# Mutating a minibinder against a Phycisphaerae PEP-CTERM protein

The surface that the binder covers is a patch of strands and neighbouring loops, with aromatic side chains set among glycines and small polar residues. It belongs to a PEP-CTERM sorting domain-containing protein from Phycisphaerae, and the sequence here may be just one domain of that protein. The binder is a helical miniprotein of 80 residues.

Target sequence: MNKFFTACSALLCATGAQAAIIDTYQVGTGLNTSTVQVDFQNGNGYLFEVSWQGAGTTGWDLMVTIADEIDGFDLDFSTSEWGVFLMGITAFDDNDWGTGAGWQDGIEDYWHYWTSDSMGDPWVSSMVGVDSRLVSDGSMDGWVFMSPDAPQLVPAPGAIALLAIGFAARRRRR

Starting binder: ESFFRRFVRRALENPGFSFQSLQLLAQNVKEMTPEERREFAEVLKEILKSPDARASASSGDGRIFREVLRSIREKLKAEQ

Predicted starting complex, target first:
């Protein structure tokens, strides 16, 4: 039921100043694949298709795999009795960092964590921390800074385009 | 209803909020006023008693979520 969003997204993407998935990467090894989407406050989105193996793989394992394999992707987090709290994500020139310090003023300066069990299923806000979220083949994890809205819509095509972009990015690292 | 109570309820019941909202609140218990801590505890209690809480979305995730809520309630009691 997102006719307005679809029409607006197509028009806004044509102007070049709007939210968009700007890069897509592939990392990890294994028979299963999950997608991590990271939406920065400026509207830039990144997709990471993460291959993995092994029962008990968590959303945090996916994030660590991305950070280990992609130079320029960095995480700033803390750990408590309630698990990992992800404060900062850097993807190349994009960086958003926040602890929610404005919470008493209604300012949501922190990352929001969303999950989906399969491509095509709606996003839901996660009930558990990223280090407790068990992933499954085809599952999706999403991170959105400051906004209470779900991760941005992603154009349908792209396994081939995703592979090409990820391969090119790895060669740029030296 | 106070702004704080409305924010807490949104953070814990609204599908637009995430578990990191809960962690944020838990990490800031010492920064809350006594009234804010009481309101937080009451919202947690209401969620723990609700059969439609996010806790029923998945049996595994729901169980973890409820255990975390109970843990936070114990921390709130200790700050009294």
């Amino acid at each position: 039921m997102n006719k307005f969003f679809t029409a607006c997204s197509a028009l806004l993407c044509a102007t070049g100043a709007q939210a968009a998935i700007i890069d897509t990467y592939q990392v990890g090894t294994g028979l299963n694949t999950s997608t991590v989407q990271v939406d920065f406050q400026n509207g830039n989105g990144y997709l990471f298709e993460v291959s993995w193996q092994g029962a008990g793989t968590t959303g945090w394992d996916l994030m660590v795999t991305i950070a280990d394999e992609i130079d320029g992707f960095d995480l700033d987090f803390s750990t408590s009795e309630w698990g990992v709290f992800l404060m900062g994500i850097t993807a190349f020139d994009d960086n958003d960092w926040g602890t929610g310090a404005g919470w008493q003023d209604g300012i949501e300066d922190y990352w929001h964590y969303w999950t989906s069990d399969s491509m095509g299923d709606p996003w839901v806000s996660s009930m558990v921390g990223v280090d407790s979220r068990l992933v499954s083949d085809g599952s999706m994890d999403g991170w959105v800074f400051m906004s209470p809205d779900a991760p941005q819509l992603v154009p349908a095509p792209g396994a081939i385009a995703l592979l090409a972009i990820g391969f090119a990015a790895r060669r740029r690292r030296r | 209803e106070s702004f704080f109570r409305r924010f807490v309820r949104r953070a814990l019941e609204n599908p637009g909020f995430s578990f990191q909202s809960l962690q944020l609140l838990a990490q800031n218990v010492k920064e809350m006023t006594p009234e804010e801590r009481r309101e937080f505890a009451e919202v947690l209690k209401e969620i723990l008693k609700s059969p439609d809480a996010r806790a029923s979305a998945s049996s595994g995730d729901g169980r973890i979520f409820r255990e975390v809520l109970r843990s936070i309630r114990e921390k709130l009691k200790a700050e009294q």

All structures and all changes in binding come from computer predictions, and none is measured. Each design is made from the incumbent, the best design so far, and compared with it. Mutations always refer to the binder.

At the start, binder helix 2 runs from the target's M127 and V128, past F85 and Y110, to W103. Helix 1 also meets the target around W103, while helix 4 lies against the target's W82, M127 and V128.

## 1. Q20L + Q23L + E31S + V68Q

With Q20L + Q23L + E31S + V68Q, the design is predicted to bind far worse, and the starting binder remains the incumbent.

In helix 2, Q20 hydrogen-bonds to the backbone of target L86 and W111, and Q23 to that of target W82 and V84. The leucines keep contact with target F85 but cannot make these bonds. E31 only grazes target Q104, and S31 has no lasting contact. In helix 4, Q68 replaces valine's nonpolar contact with target W82 by a hydrogen bond to its backbone. Losing the anchoring amide of Q20 is a plausible cost, though no mutation is isolated.

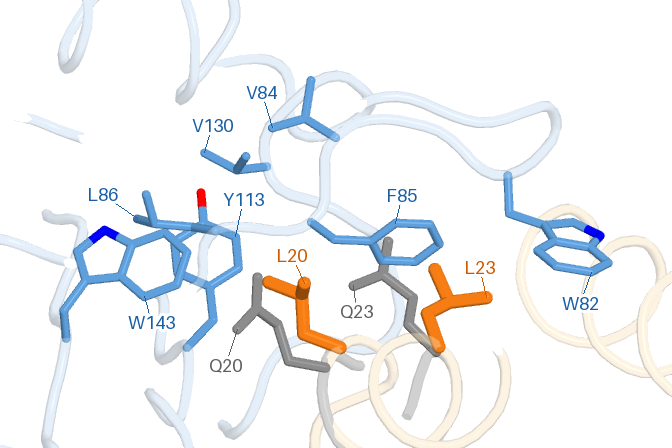
Q20L and Q23L near target W82, F85, L86 and W143, with old side chains in gray, new ones in orange and target residues in blue. Dashes in these pictures mark polar contacts in a single prediction; the description keeps to bonds found in a majority of the models.

## 2. N28Q

N28Q is predicted to bind worse and is dropped.

N28, in helix 2, rests against target W103 and hydrogen-bonds to it. Q28 does neither and only brushes target G100, and binder M32 also loses touch with that tryptophan. The amide chemistry is unchanged, so the extra methylene probably puts the group in the wrong place.

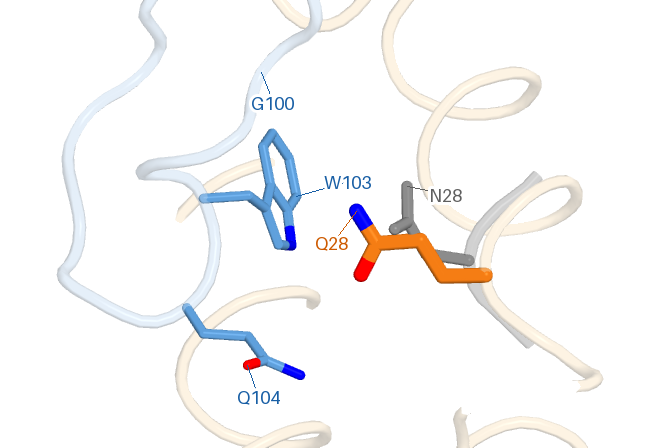
N28Q beside target G100, W103 and Q104.

## 3. R10Y + S18G + K49A + E67A

Predicted binding is far worse for R10Y + S18G + K49A + E67A, so the incumbent stays.

In helix 1, R10 forms a salt bridge with target E108, which Y10 reduces to a neutral hydrogen bond. S18, in the loop before helix 2, touches target H112 and Y113 and bonds to the latter's backbone. G18 instead bonds through its own backbone to target S125. Positions 49 and 67 have no stable target contact before or after. The lost charge pair and a looser loop could both contribute.

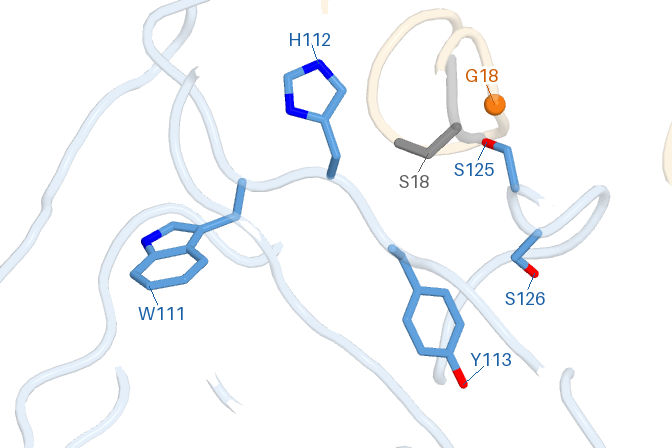
S18G near target H112, Y113, S125 and S126.

## 4. F3A + Q23M + L24A + K75H

F3A + Q23M + L24A + K75H is predicted to bind better. It becomes the incumbent, and all four mutations carry forward.

M23 gives up glutamine's backbone hydrogen bonds and lays a flexible, nonpolar chain against target W82 and F85. L24 touches target G100, W103 and Y110, whereas the smaller A24 sits against F85 and Y110. A3 loses phenylalanine's contact with target D105, and H75 meets target W82 as the lysine does.

Nearby, binder F19 gains contact with target W82, and binder N28 trades its hydrogen bond to target W103 for bonding to the backbone around T99. Helix 2 may be settling more snugly among the aromatic rings, but the gain belongs to the set as a whole. Evidently the hydrogen bonds of Q23 are dispensable in this setting.

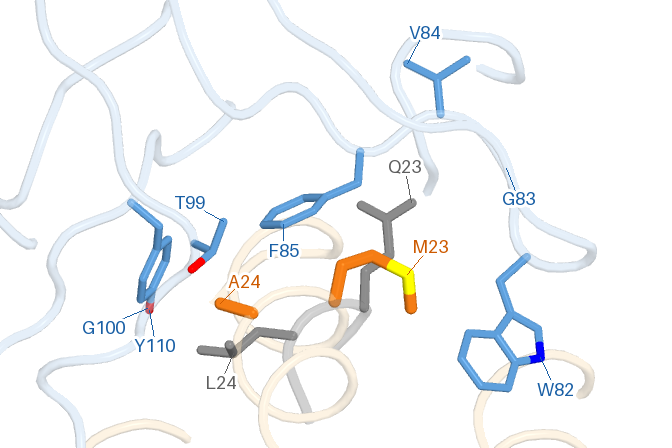
L24A and Q23M among target W82, F85, G100 and Y110.

## 5. F4Y + N14M + S21Y + A24P

The design carrying F4Y + N14M + S21Y + A24P is predicted to bind far worse and is set aside.

Y4 keeps the contact with target W103, while M14 loses asparagine's contact with target P148. Y21 still touches target Y110 but lacks serine's hydrogen bond to it. P24 makes only glancing contact with target F85, T99 and G100. The binder shifts on the target, and the backbone bonds from its P15 and F17 to target S125 disappear. Proline has no backbone NH to support helix 2, and tyrosine is far bulkier than serine, so either could unseat the helix.

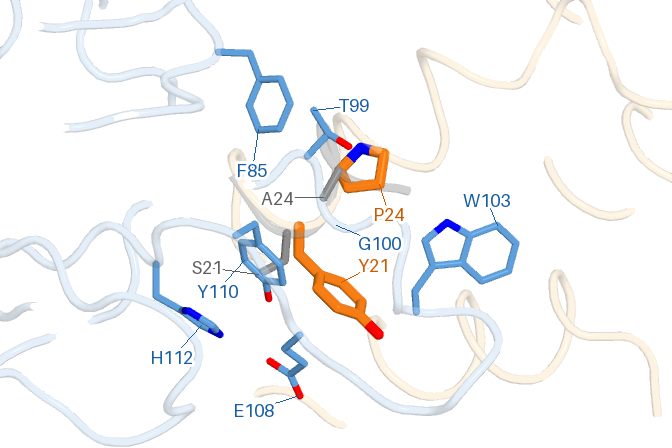
A24P and S21Y near target F85, T99, G100 and Y110.

## 6. N28Y

N28Y is predicted to bind about as well as the incumbent, which keeps N28.

Here the asparagine bonds to the backbone of target T99 and G100 while touching W103. Tyrosine spreads across all of these and A101, with hydrogen bonds to T99 and the A101 backbone. Elsewhere, binder S18 loses its bond to target Y113. The site seems to accept a large residue that combines polar bonding with tryptophan contact, but the added surface brings no net gain.

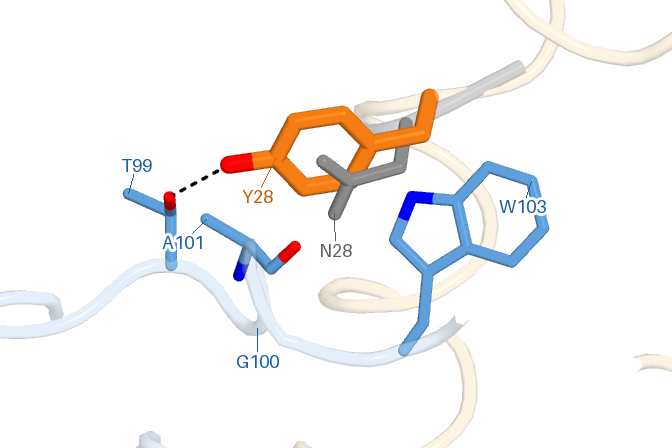
N28Y beside target T99, G100, A101 and W103.

## 7. I72V

With I72V alone, the binder is predicted to bind better. This design is the new incumbent, and V72 carries forward.

Both isoleucine and valine lie against target W82 from helix 4. Farther away, binder F7 gains contact with target I107, while the hydrogen bonds from binder P15 to target S125 and from binder S18 to target Y113 are lost. Removing a methyl group may ease the fit around the tryptophan, although the contacts do not clearly explain the gain.

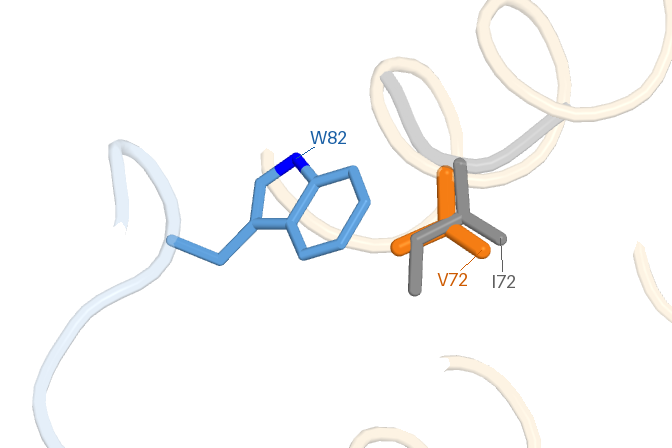
I72V next to target W82.

## 8. S18G

S18G, now on its own, is predicted to bind worse. Serine stays.

In this incumbent, S18 only skims target S125 and S126. G18 adds a backbone hydrogen bond to S125, but binder F17 loses target M127 and binder F7 loses target I107. Glycine may make the loop too flexible to hold its neighbours in place. That would also fit design 3, where the same new bond accompanies weaker predicted binding.

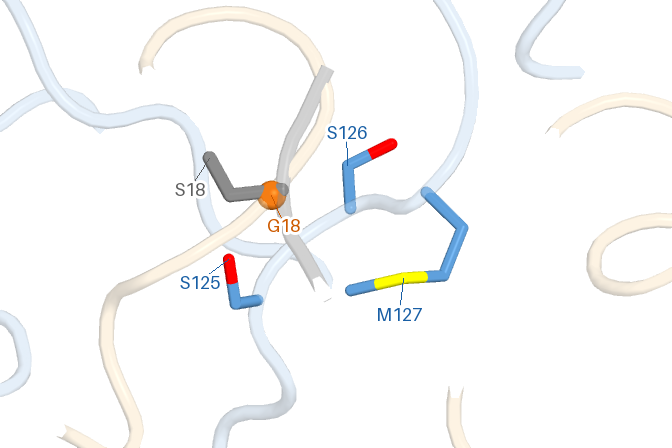
S18G near target S125, S126 and M127.

## 9. D61A

Predicted binding becomes far worse with D61A, and the mutation is discarded.

D61, in helix 4, lies against target V128, whereas A61 touches M127 instead. Binder F7 and F17 again lose target I107 and M127, respectively. The aspartate shows no salt bridge or hydrogen bond to the target, so the size of the loss is hard to explain from contacts. It may help position this end of the helix.

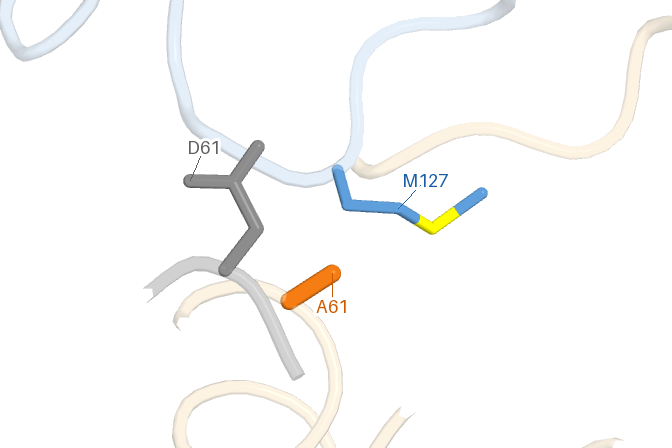
D61A near target M127, with the old binder laid onto the new pose.

## 10. L25M

The L25M design is predicted to bind worse and does not replace the incumbent.

L25, in helix 2, touches target W103 in the starting binder but has no persistent target contact by this stage, and neither does M25. Binder F17 loses target M127, while binder N14 and P15 gain contacts with target P148 and S125. The effect is presumably indirect, perhaps through the binder's internal packing.

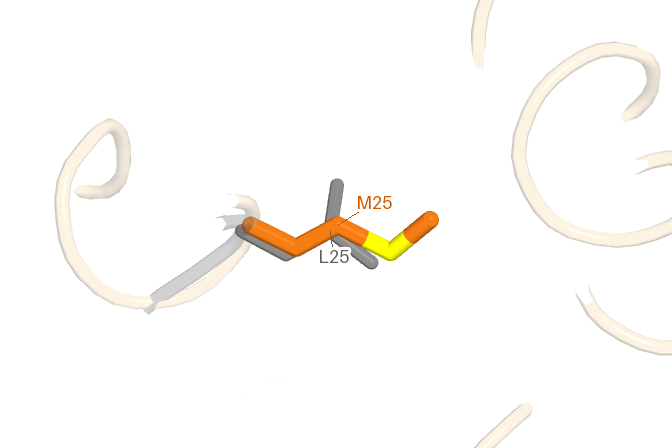
L25M, with no target residue close enough to be drawn.

## 11. Q27E

Q27E is predicted to bind far worse, so glutamine is retained.

Both side chains reach from helix 2 to target F85 and T99, but with glutamate the binder shifts, and its A24 loses contact with target F85. The two residues are nearly the same shape, which points to charge as the cause. A carboxylate is costly to pull out of water, and neither a phenyl ring nor a threonine offers a countercharge.

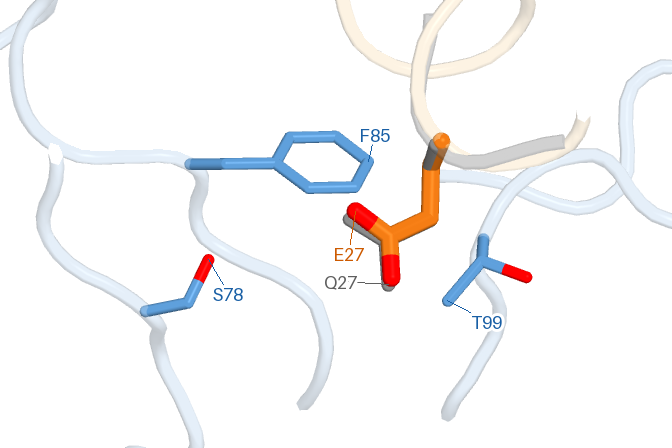
Q27E beside target S78, F85 and T99.

## 12. R5E + S18G + N28Q + D61A

Together, R5E + S18G + N28Q + D61A give a design predicted to bind far worse. None is kept.

Position 5 stays clear of the target, and G18 touches the target's S125–M127 stretch only lightly. Q28 hydrogen-bonds to target T99 but again lacks the contact with W103. A61 once more swaps target V128 for M127. Binder F7 loses target G106, I107 and E108, and new bonds from binder N14 and G16 do not make up the deficit. The result agrees with the separate tests of S18G, N28Q and D61A and says little about R5E.

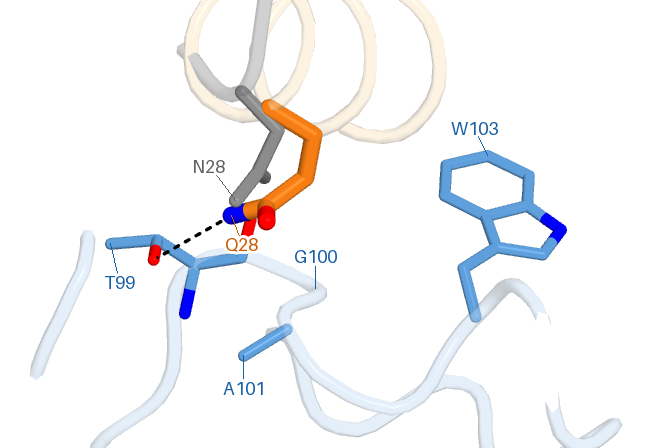
N28Q near target T99, G100, A101 and W103.

## 13. N28M

With N28M the binder is predicted to bind far worse, leaving the incumbent in place.

M28 touches target A101 and W103 but cannot replace asparagine's hydrogen bonds to the backbone of T99 and G100. Binder A24 also loses target F85. The variants at this position suggest that it needs both polar bonding and contact with the tryptophan. Asparagine and tyrosine supply both, glutamine misses the ring, and methionine misses the bonds.

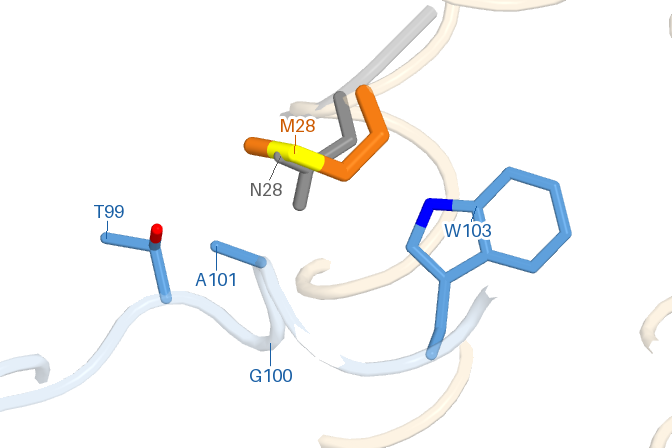
N28M among target T99, G100, A101 and W103.

## 14. M23F + A24T + M32I + R54V

M23F + A24T + M32I + R54V is predicted to bind far worse and is not carried forward.

F23 keeps the contacts with target W82 and F85, and I32 keeps the one with W103. T24 still meets target Y110 but exchanges F85 for G100. R54, in a binder loop, bonds to the backbone of target S125 and lies against M127, and V54 reaches neither. Binder F19 also loses target W82. Crowding along helix 2 and the loss of arginine's reach are both plausible causes, and this design cannot separate them.

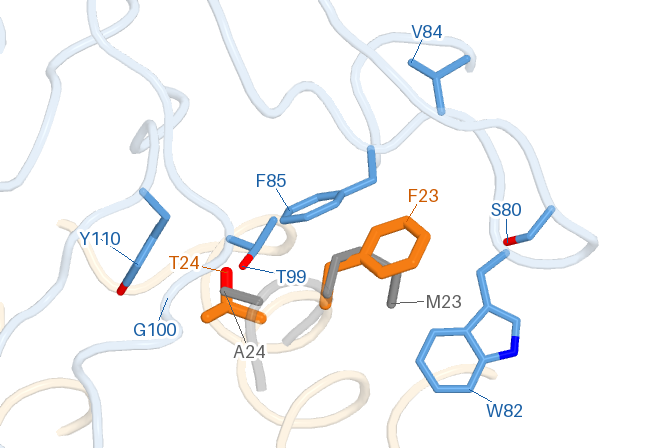
A24T and M23F near target W82, F85, G100 and Y110.

## 15. D61L

D61L is predicted to bind far worse, and the incumbent stands.

Like alanine, leucine touches target M127 instead of V128, and this time binder I64 loses V128 as well. Since a small and a large nonpolar replacement both fare badly, size alone is an unlikely explanation. Aspartate's polarity or its effect on local structure may be what matters.

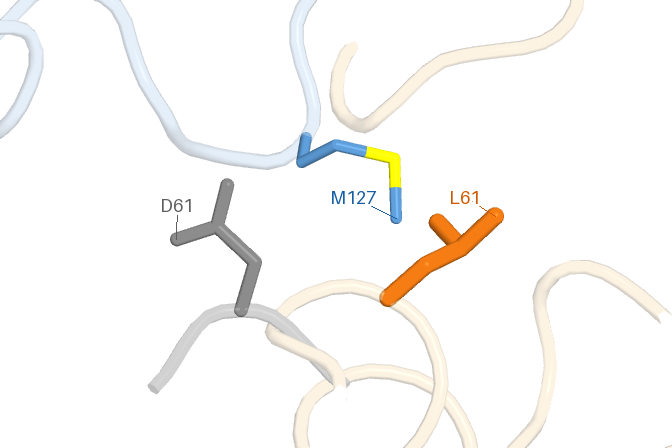
D61L near target M127, with the old binder laid onto the new pose.

## The best design

The best is design 7, which differs from the start by F3A + Q23M + L24A + I72V + K75H. It is predicted to bind far better than the starting binder, and its modelled interface is a confident one.

Final binder: ESAFRRFVRRALENPGFSFQSLMALAQNVKEMTPEERREFAEVLKEILKSPDARASASSGDGRIFREVLRSVREHLKAEQ

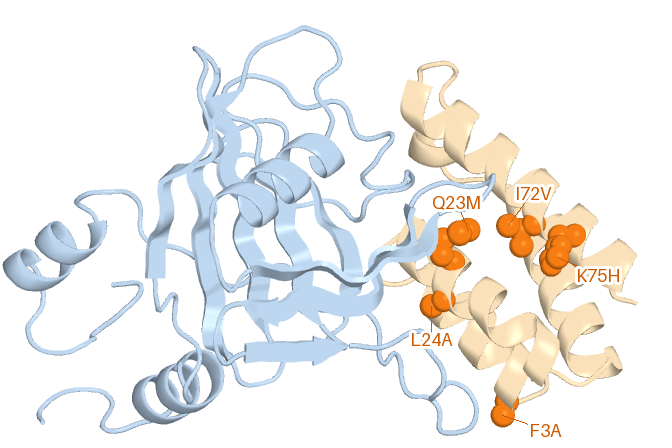
The final complex, with the target in pale blue, the binder in pale orange and side chains that differ from the start as orange spheres.

## What this target wants from a binder

The predictions favor a helix 2 that combines nonpolar contact with well-placed neutral hydrogen bonds. Binder F19 meets target W82 and V128 and pairs its backbone with S126. Binder Q20 bonds to the backbone of target L86 and W111, and binder S21 to target Y110. Methionine at 23 and alanine at 24 fit against target F85, though they are only tested within a set. Single mutations support neutral glutamine at 27 and, at 28, an asparagine or tyrosine that bonds to the target's T99–A101 loop while touching W103.

On the flanks, the favored design places binder F4, F7 and M32 against target W103, and V68, S71, V72 and H75 around target W82, with valine preferred to isoleucine at 72. Binder F17, R54, D61, I64 and F65 cover target M127 and V128.

The predictions argue against glycine at 18, methionine at 25, glutamate at 27, glutamine or methionine at 28, and alanine or leucine at 61. With less certainty, because the mutations come in groups, they also disfavor leucine at 20, tyrosine at 21, proline or threonine at 24, and valine at 54.